# Shaping a helical minibinder for MobC

The starting design is an 85-residue minibinder that lays helices 1, 2 and 4 against a mostly helical surface of its target, the bacterial plasmid mobilization relaxosome protein MobC. None of these binders has been made or tested; all structures and binding effects are computed.

Target sequence: MVERSKYIHIRVTPEEVDRIKERMEEAGIRSMTAYLLRMALNGFVIVMDLSDLKEILRLLQISGNNLNQYAKRANETGSIYREDIEELKNNQKEILQEMRKMLDKLTAIM

Starting design: DDEDELIKSAKFLIKQVKKYIKAAEKSKNGAGIKVAAANIKLAKLVLDLYKFIFEGPEAVEDKLSEEELIEAVEELIEEIEEDEE

Binder helix 1 runs from MobC Leu57 toward the target loop holding Ile80. Helix 2 crosses MobC Gln92, Leu96 and Met99, and helix 4 follows the target from Lys89 to Leu106. Each variant is built from, and compared with, the working design, meaning the best so far.

## Y20M

Tyr20, in binder helix 1, nestles among MobC Leu67, Tyr70, Ala71, Ile80 and Leu88. Does methionine here make the binder stick better?

Prediction: No, modelled binding is worse.

The variant has no reliable placement on MobC, possibly because a flexible chain cannot fill the space of a broad ring. Tyr20 stays.

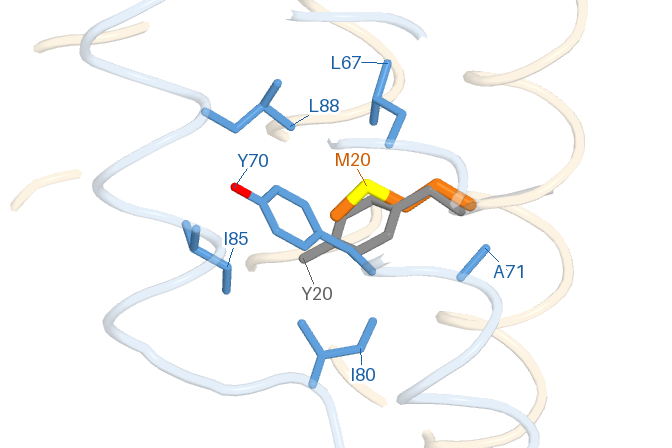
Y20M near MobC Leu67, Tyr70 and Leu88, with the old side chain gray, the new one orange and target residues blue. These views use one predicted model apiece and draw its polar contacts as dashes; the description keeps to bonds found in a majority of the models.

## V46E/L49R/I70G

In binder helix 2, Val46 touches MobC Ile56, Leu60 and Met99, while Leu49 meets MobC Met99, Met102 and Leu103. Ile70, in helix 4, also meets MobC Leu103. Do glutamate, arginine and glycine give the target a stronger partner?

Prediction: No, a far weaker one is expected.

No dependable bound arrangement emerges, and the set is dropped. Burying charges against a hydrophobic surface is a likely cost, although glycine may also destabilize its helix.

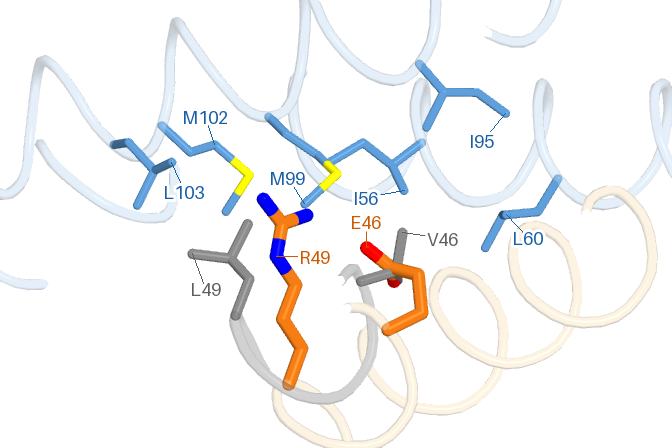
V46E and L49R, overlaid on the earlier design's pose, near MobC Leu60, Met99 and Leu103.

## L49M

Binder Leu49 alone becomes methionine, facing MobC Met99, Met102 and Leu103. Is binding up, down or flat?

Prediction: Flat, as computed.

Methionine keeps the same partners, though binder Val73 loses MobC Leu103. Either hydrophobic chain seems adequate, and Leu49 remains.

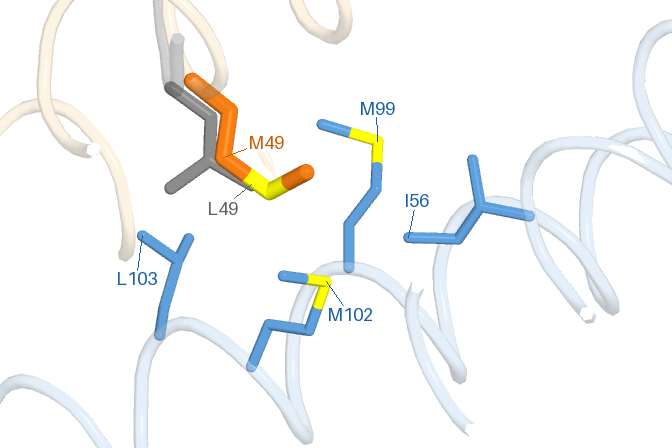
L49M beside MobC Met99, Met102 and Leu103.

## V17A

Val17, in binder helix 1, only grazes MobC Leu67. Does alanine help the binder hold on?

Prediction: Yes, predicted binding improves greatly.

Ala17 makes just as little contact, but binder Leu13 shifts from MobC Ser63 to Leu60, Gly64 and Leu67. A smaller side chain may let the helix settle more comfortably. V17A enters the working design.

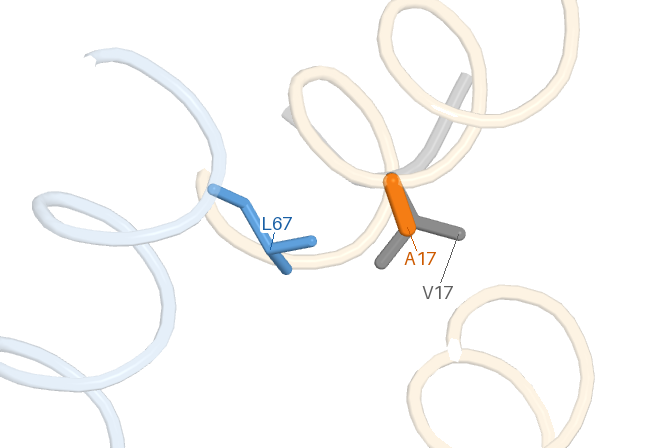
V17A beside MobC Leu67.

## L42I

Leu42, in binder helix 2, rests against MobC Gln92, Ile95 and Leu96. Does isoleucine make a stronger partner?

Prediction: Yes, a stronger one in the model.

Ile42 keeps those neighbors. Elsewhere, binder Leu45 gains MobC Met99, binder Glu66 gains MobC Thr107, and binder Leu13 trades its recent contacts for MobC Ser63 again. Branching nearer the backbone may adjust how the helices sit. L42I is carried forward.

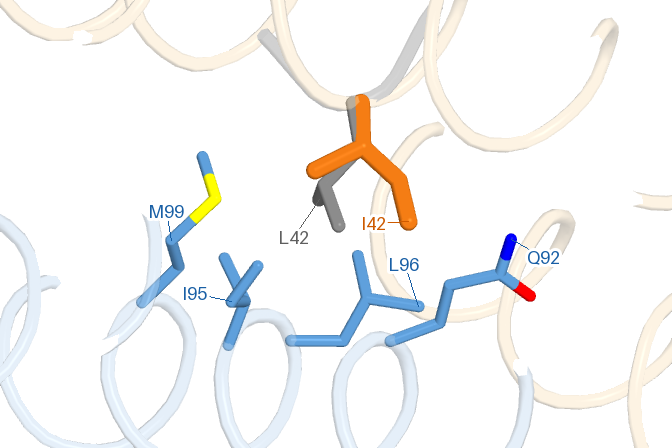
L42I against MobC Gln92, Ile95 and Leu96.

## I42L/V46S/I80A

Binder Ile42 touches MobC Gln92, Ile95 and Leu96, and binder Val46 covers MobC Leu60 and Met99. The binder's own Ile80, in helix 4, meets MobC Lys89, Gln92 and Lys93. With leucine, serine and alanine respectively, is binding up, down or flat?

Prediction: Down, as modelled.

Leu42 adds MobC Met99, but Ser46 scarcely reaches the target and Ala80 has no lasting contact. Lost hydrophobic packing probably compounds the reversal of L42I. The set is left behind.

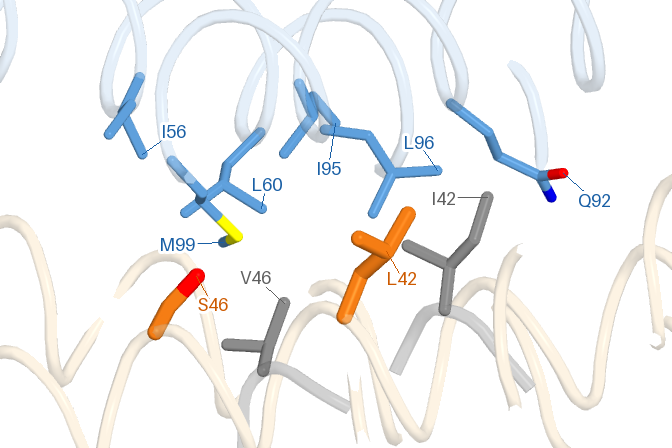
I42L and V46S near MobC Leu60, Ile95 and Met99.

## A38R/E66V/E85Q

Binder Ala38, in helix 2, brushes MobC Gln92. Binder Glu66, in helix 4, hydrogen-bonds to MobC Thr107, while the terminal Glu85 has no regular partner. Do arginine, valine and glutamine make the binder stick better?

Prediction: Yes, computed binding improves.

Binder Arg38 lies against MobC Gln92 and hydrogen-bonds to it, Val66 contacts MobC Thr107 and Met110, and Gln85 stays free. The new contacts or the reduced negative charge could help, but their effects cannot be separated here. All three replacements join the working design.

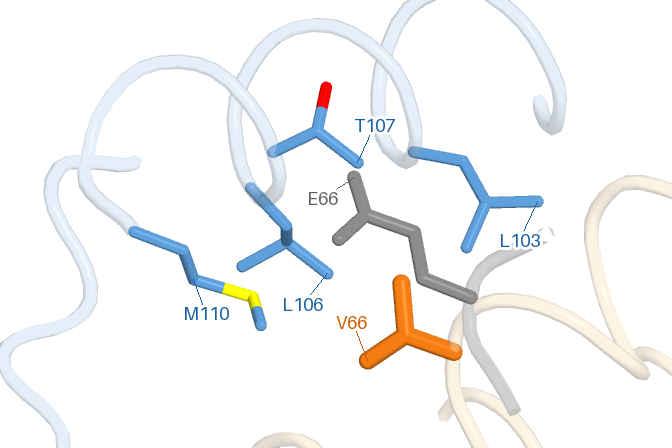
E66V near MobC Leu106, Thr107 and Met110.

## L13I/A17W/N39Y

In binder helix 1, Leu13 touches MobC Ser63 and Ala17 skims MobC Leu67. Asn39, in helix 2, meets MobC Leu67 and Gln92. Do isoleucine, tryptophan and tyrosine make a stronger partner?

Prediction: No, a much weaker one is predicted.

Ile13 adds MobC Leu60, Tyr39 hydrogen-bonds to MobC Ser63 and the Leu88 backbone, and Trp17 hardly engages the target. These contacts do not explain the loss. Crowding is plausible, given the benefit of shrinking position 17. None is kept.

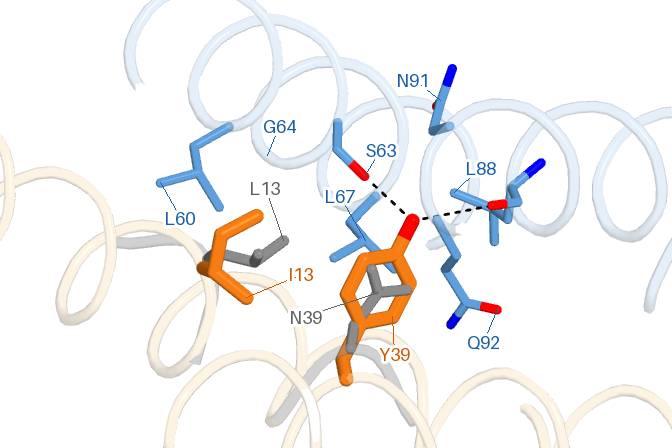
N39Y and L13I near MobC Leu60, Ser63, Leu67 and Leu88.

## R38I

Binder Arg38 hydrogen-bonds to MobC Gln92. With isoleucine there, does binding rise, fall or stay level?

Prediction: Modelled binding stays level.

Ile38 still touches MobC Gln92 without the hydrogen bond, while binder Ser9 gains one to MobC Gln61. The arginine's bond appears dispensable, although the working design retains it.

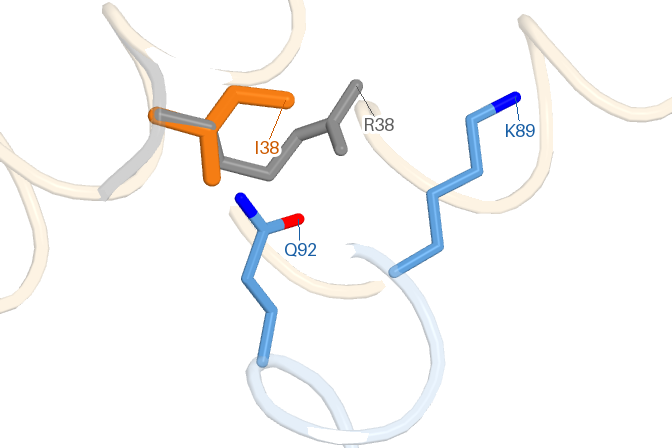
R38I beside MobC Lys89 and Gln92.

## F12T/S27H/I70S

In binder helix 1, Phe12 covers MobC Gly64 and Ser27 hydrogen-bonds to the backbone of MobC Gly78. Binder Ile70 touches MobC Arg100 and Leu103. Do threonine, histidine and serine improve the grip?

Prediction: No, expected binding stays roughly where it was.

His27 keeps the backbone bond and leans on MobC Gly78 and Ile80, while Thr12 and Ser70 largely lose contact. Gains may offset losses, or these positions may matter little. The working design is unchanged.

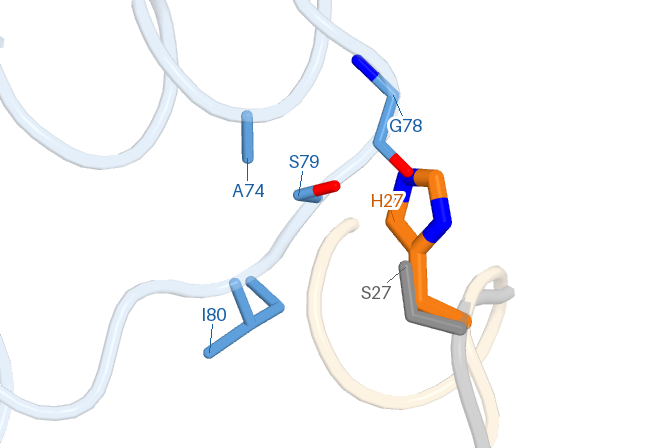
S27H beside MobC Gly78 and Ile80.

## L6D

Leu6, early in binder helix 1, touches MobC Leu57. Does aspartate give MobC a stronger partner?

Prediction: No, an equivalent one in the model.

Asp6 still meets MobC Leu57. Its charge can probably remain in water at this edge of the interface. Leu6 is retained.

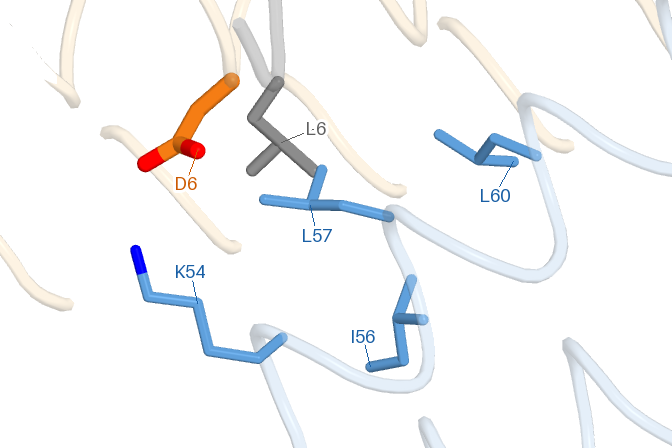
L6D near MobC Lys54 and Leu57.

## I42K

Binder Ile42 sits against MobC Gln92, Ile95 and Leu96. Is binding up, down or flat with lysine?

Prediction: Sharply down, as computed.

Lys42 keeps those neighbors and hydrogen-bonds to MobC Ser63, while binder Arg38 loses MobC Gln92. The new bond probably cannot repay the cost of stripping water from a charged group. Ile42 stays.

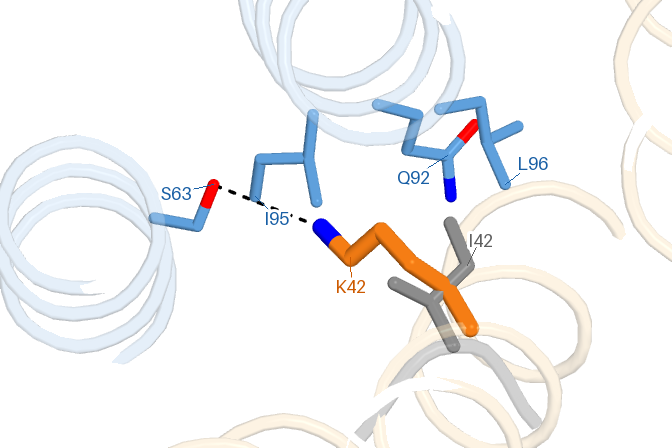
I42K among MobC Ser63, Gln92, Ile95 and Leu96.

## Y20F/A23K/L69M

Binder Tyr20 contacts MobC Leu67, Tyr70, Ala71, Ile80 and Leu88. A turn along, Ala23 just reaches MobC Ala74, Asn75 and Ile80, while Leu69 in helix 4 meets MobC Leu103. Do phenylalanine, lysine and methionine make the binder stick better?

Prediction: No, predicted binding is about the same.

Phe20 loses only MobC Leu88, Lys23 hydrogen-bonds to MobC Asn75, and Met69 keeps MobC Leu103. The ring at position 20 seems more important than its hydroxyl, though the other replacements could mask a loss. The set is not adopted.

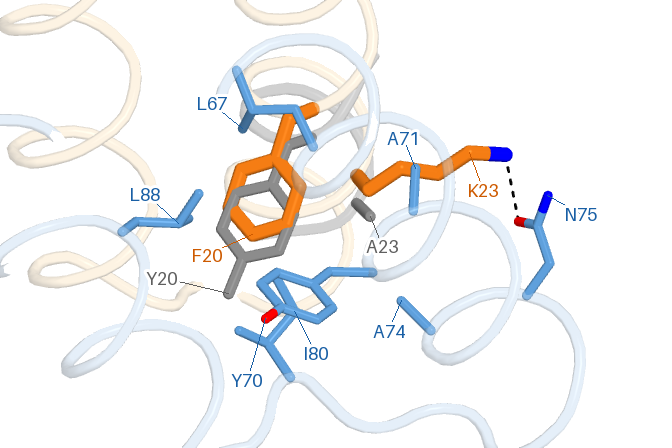
Y20F and A23K near MobC Tyr70, Ala71 and Asn75.

## F52Q

Phe52, in binder helix 2, lies against MobC Phe44 and Leu106. Does glutamine make a stronger partner?

Prediction: No, a comparable one is expected.

Gln52 only grazes MobC Leu106, which binder Val66 now contacts. This aromatic packing appears minor or easily compensated. Phe52 remains.

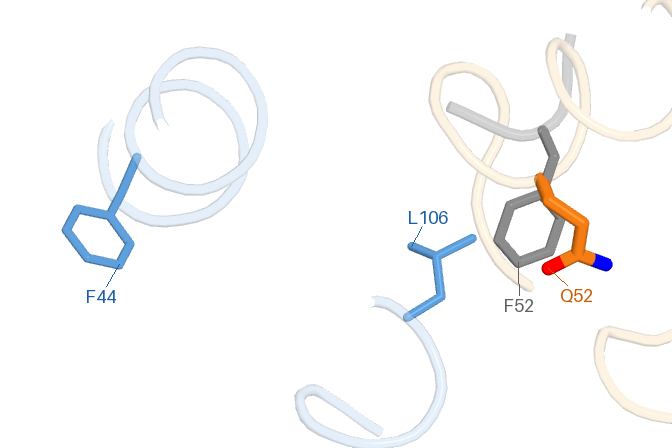
F52Q beside MobC Phe44 and Leu106.

## Y20I

Binder Tyr20 bridges MobC Leu67, Tyr70 and Ala71 to the target's Ile80 and Leu88. Is binding up, down or flat with isoleucine?

Prediction: Far down in the model.

Ile20 holds only MobC Tyr70 and Ala71, and binder Ala24, Ser27 and Asn29 lose contacts with the target loop. A short, branched chain apparently cannot span this pocket. Tyr20 is kept.

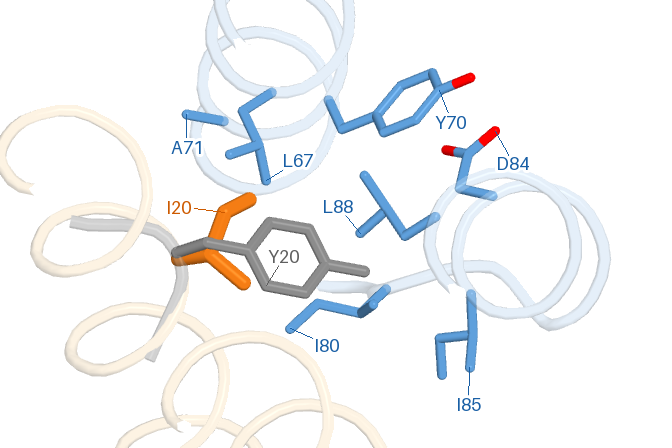
Y20I among MobC Tyr70, Ala71, Ile80 and Leu88.

## Y20T

Binder Tyr20, in that same pocket between MobC Leu67 and Ile80, becomes threonine. Does the binder hold on better?

Prediction: No, computed binding worsens.

Thr20 touches MobC Leu67 and hydrogen-bonds to its backbone, but leaves the rest of the pocket. Losing the ring is again the likely cost, and the replacement is set aside.

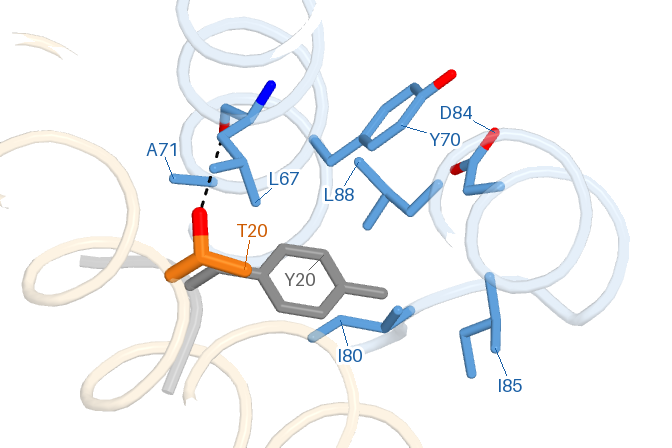
Y20T near MobC Leu67, Tyr70 and Ile80.

## I77W

Ile77, in binder helix 4, touches MobC Leu96. Does tryptophan give the target a stronger partner?

Prediction: No, an equivalent one is predicted.

Trp77 spreads across MobC Lys93, Leu96 and Gln97. The added neighbors are polar, so covering them may bring little reward. Ile77 stays.

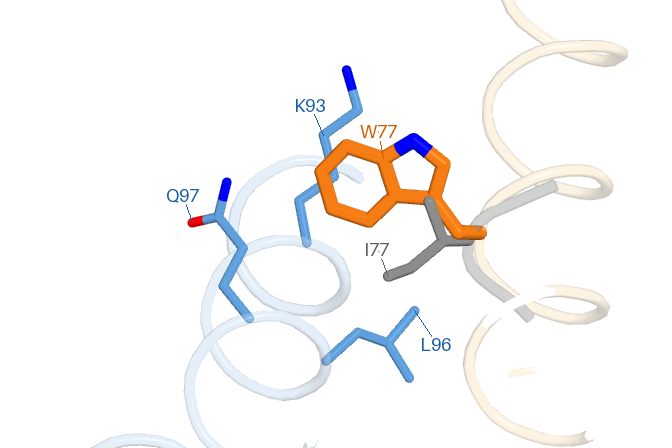
I77W against MobC Lys93, Leu96 and Gln97.

## What MobC wants from a binder

The best design overall carries V17A/A38R/L42I/E66V/E85Q. It is predicted to bind far better than the start, with a confidently modelled interface.

Final design: DDEDELIKSAKFLIKQAKKYIKAAEKSKNGAGIKVAARNIKIAKLVLDLYKFIFEGPEAVEDKLSVEELIEAVEELIEEIEEDEQ

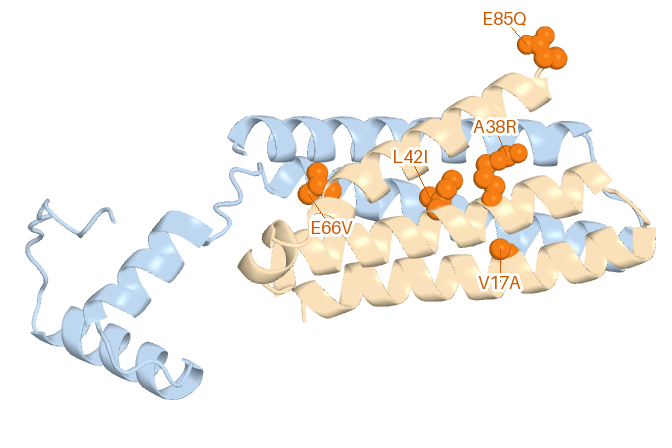
The final complex, with MobC pale blue, the binder pale orange and side chains that differ from the start as orange spheres.

On binder helix 1, the predictions favor a small residue at position 17 and an aromatic ring at 20, reaching from MobC Leu67 to Ile80. On helix 2, they favor isoleucine at 42, against MobC Ile95 and Leu96. Hydrophobic side chains also appear preferred around MobC Met99, with valine at binder position 46 and leucine or methionine at 49, although the evidence against polar residues there comes from combined replacements.

Binder Arg38, Val66 and Gln85 are favored as a group, with isoleucine serving about equally at 38. Binder positions 6, 52 and 77 tolerate the very different side chains tried, and extra contact alone need not improve predicted binding. The predictions argue against losing the ring at 20, placing a charge at 42 and, less certainly, adding charges at 46 and 49 or bulk around 17 and 39.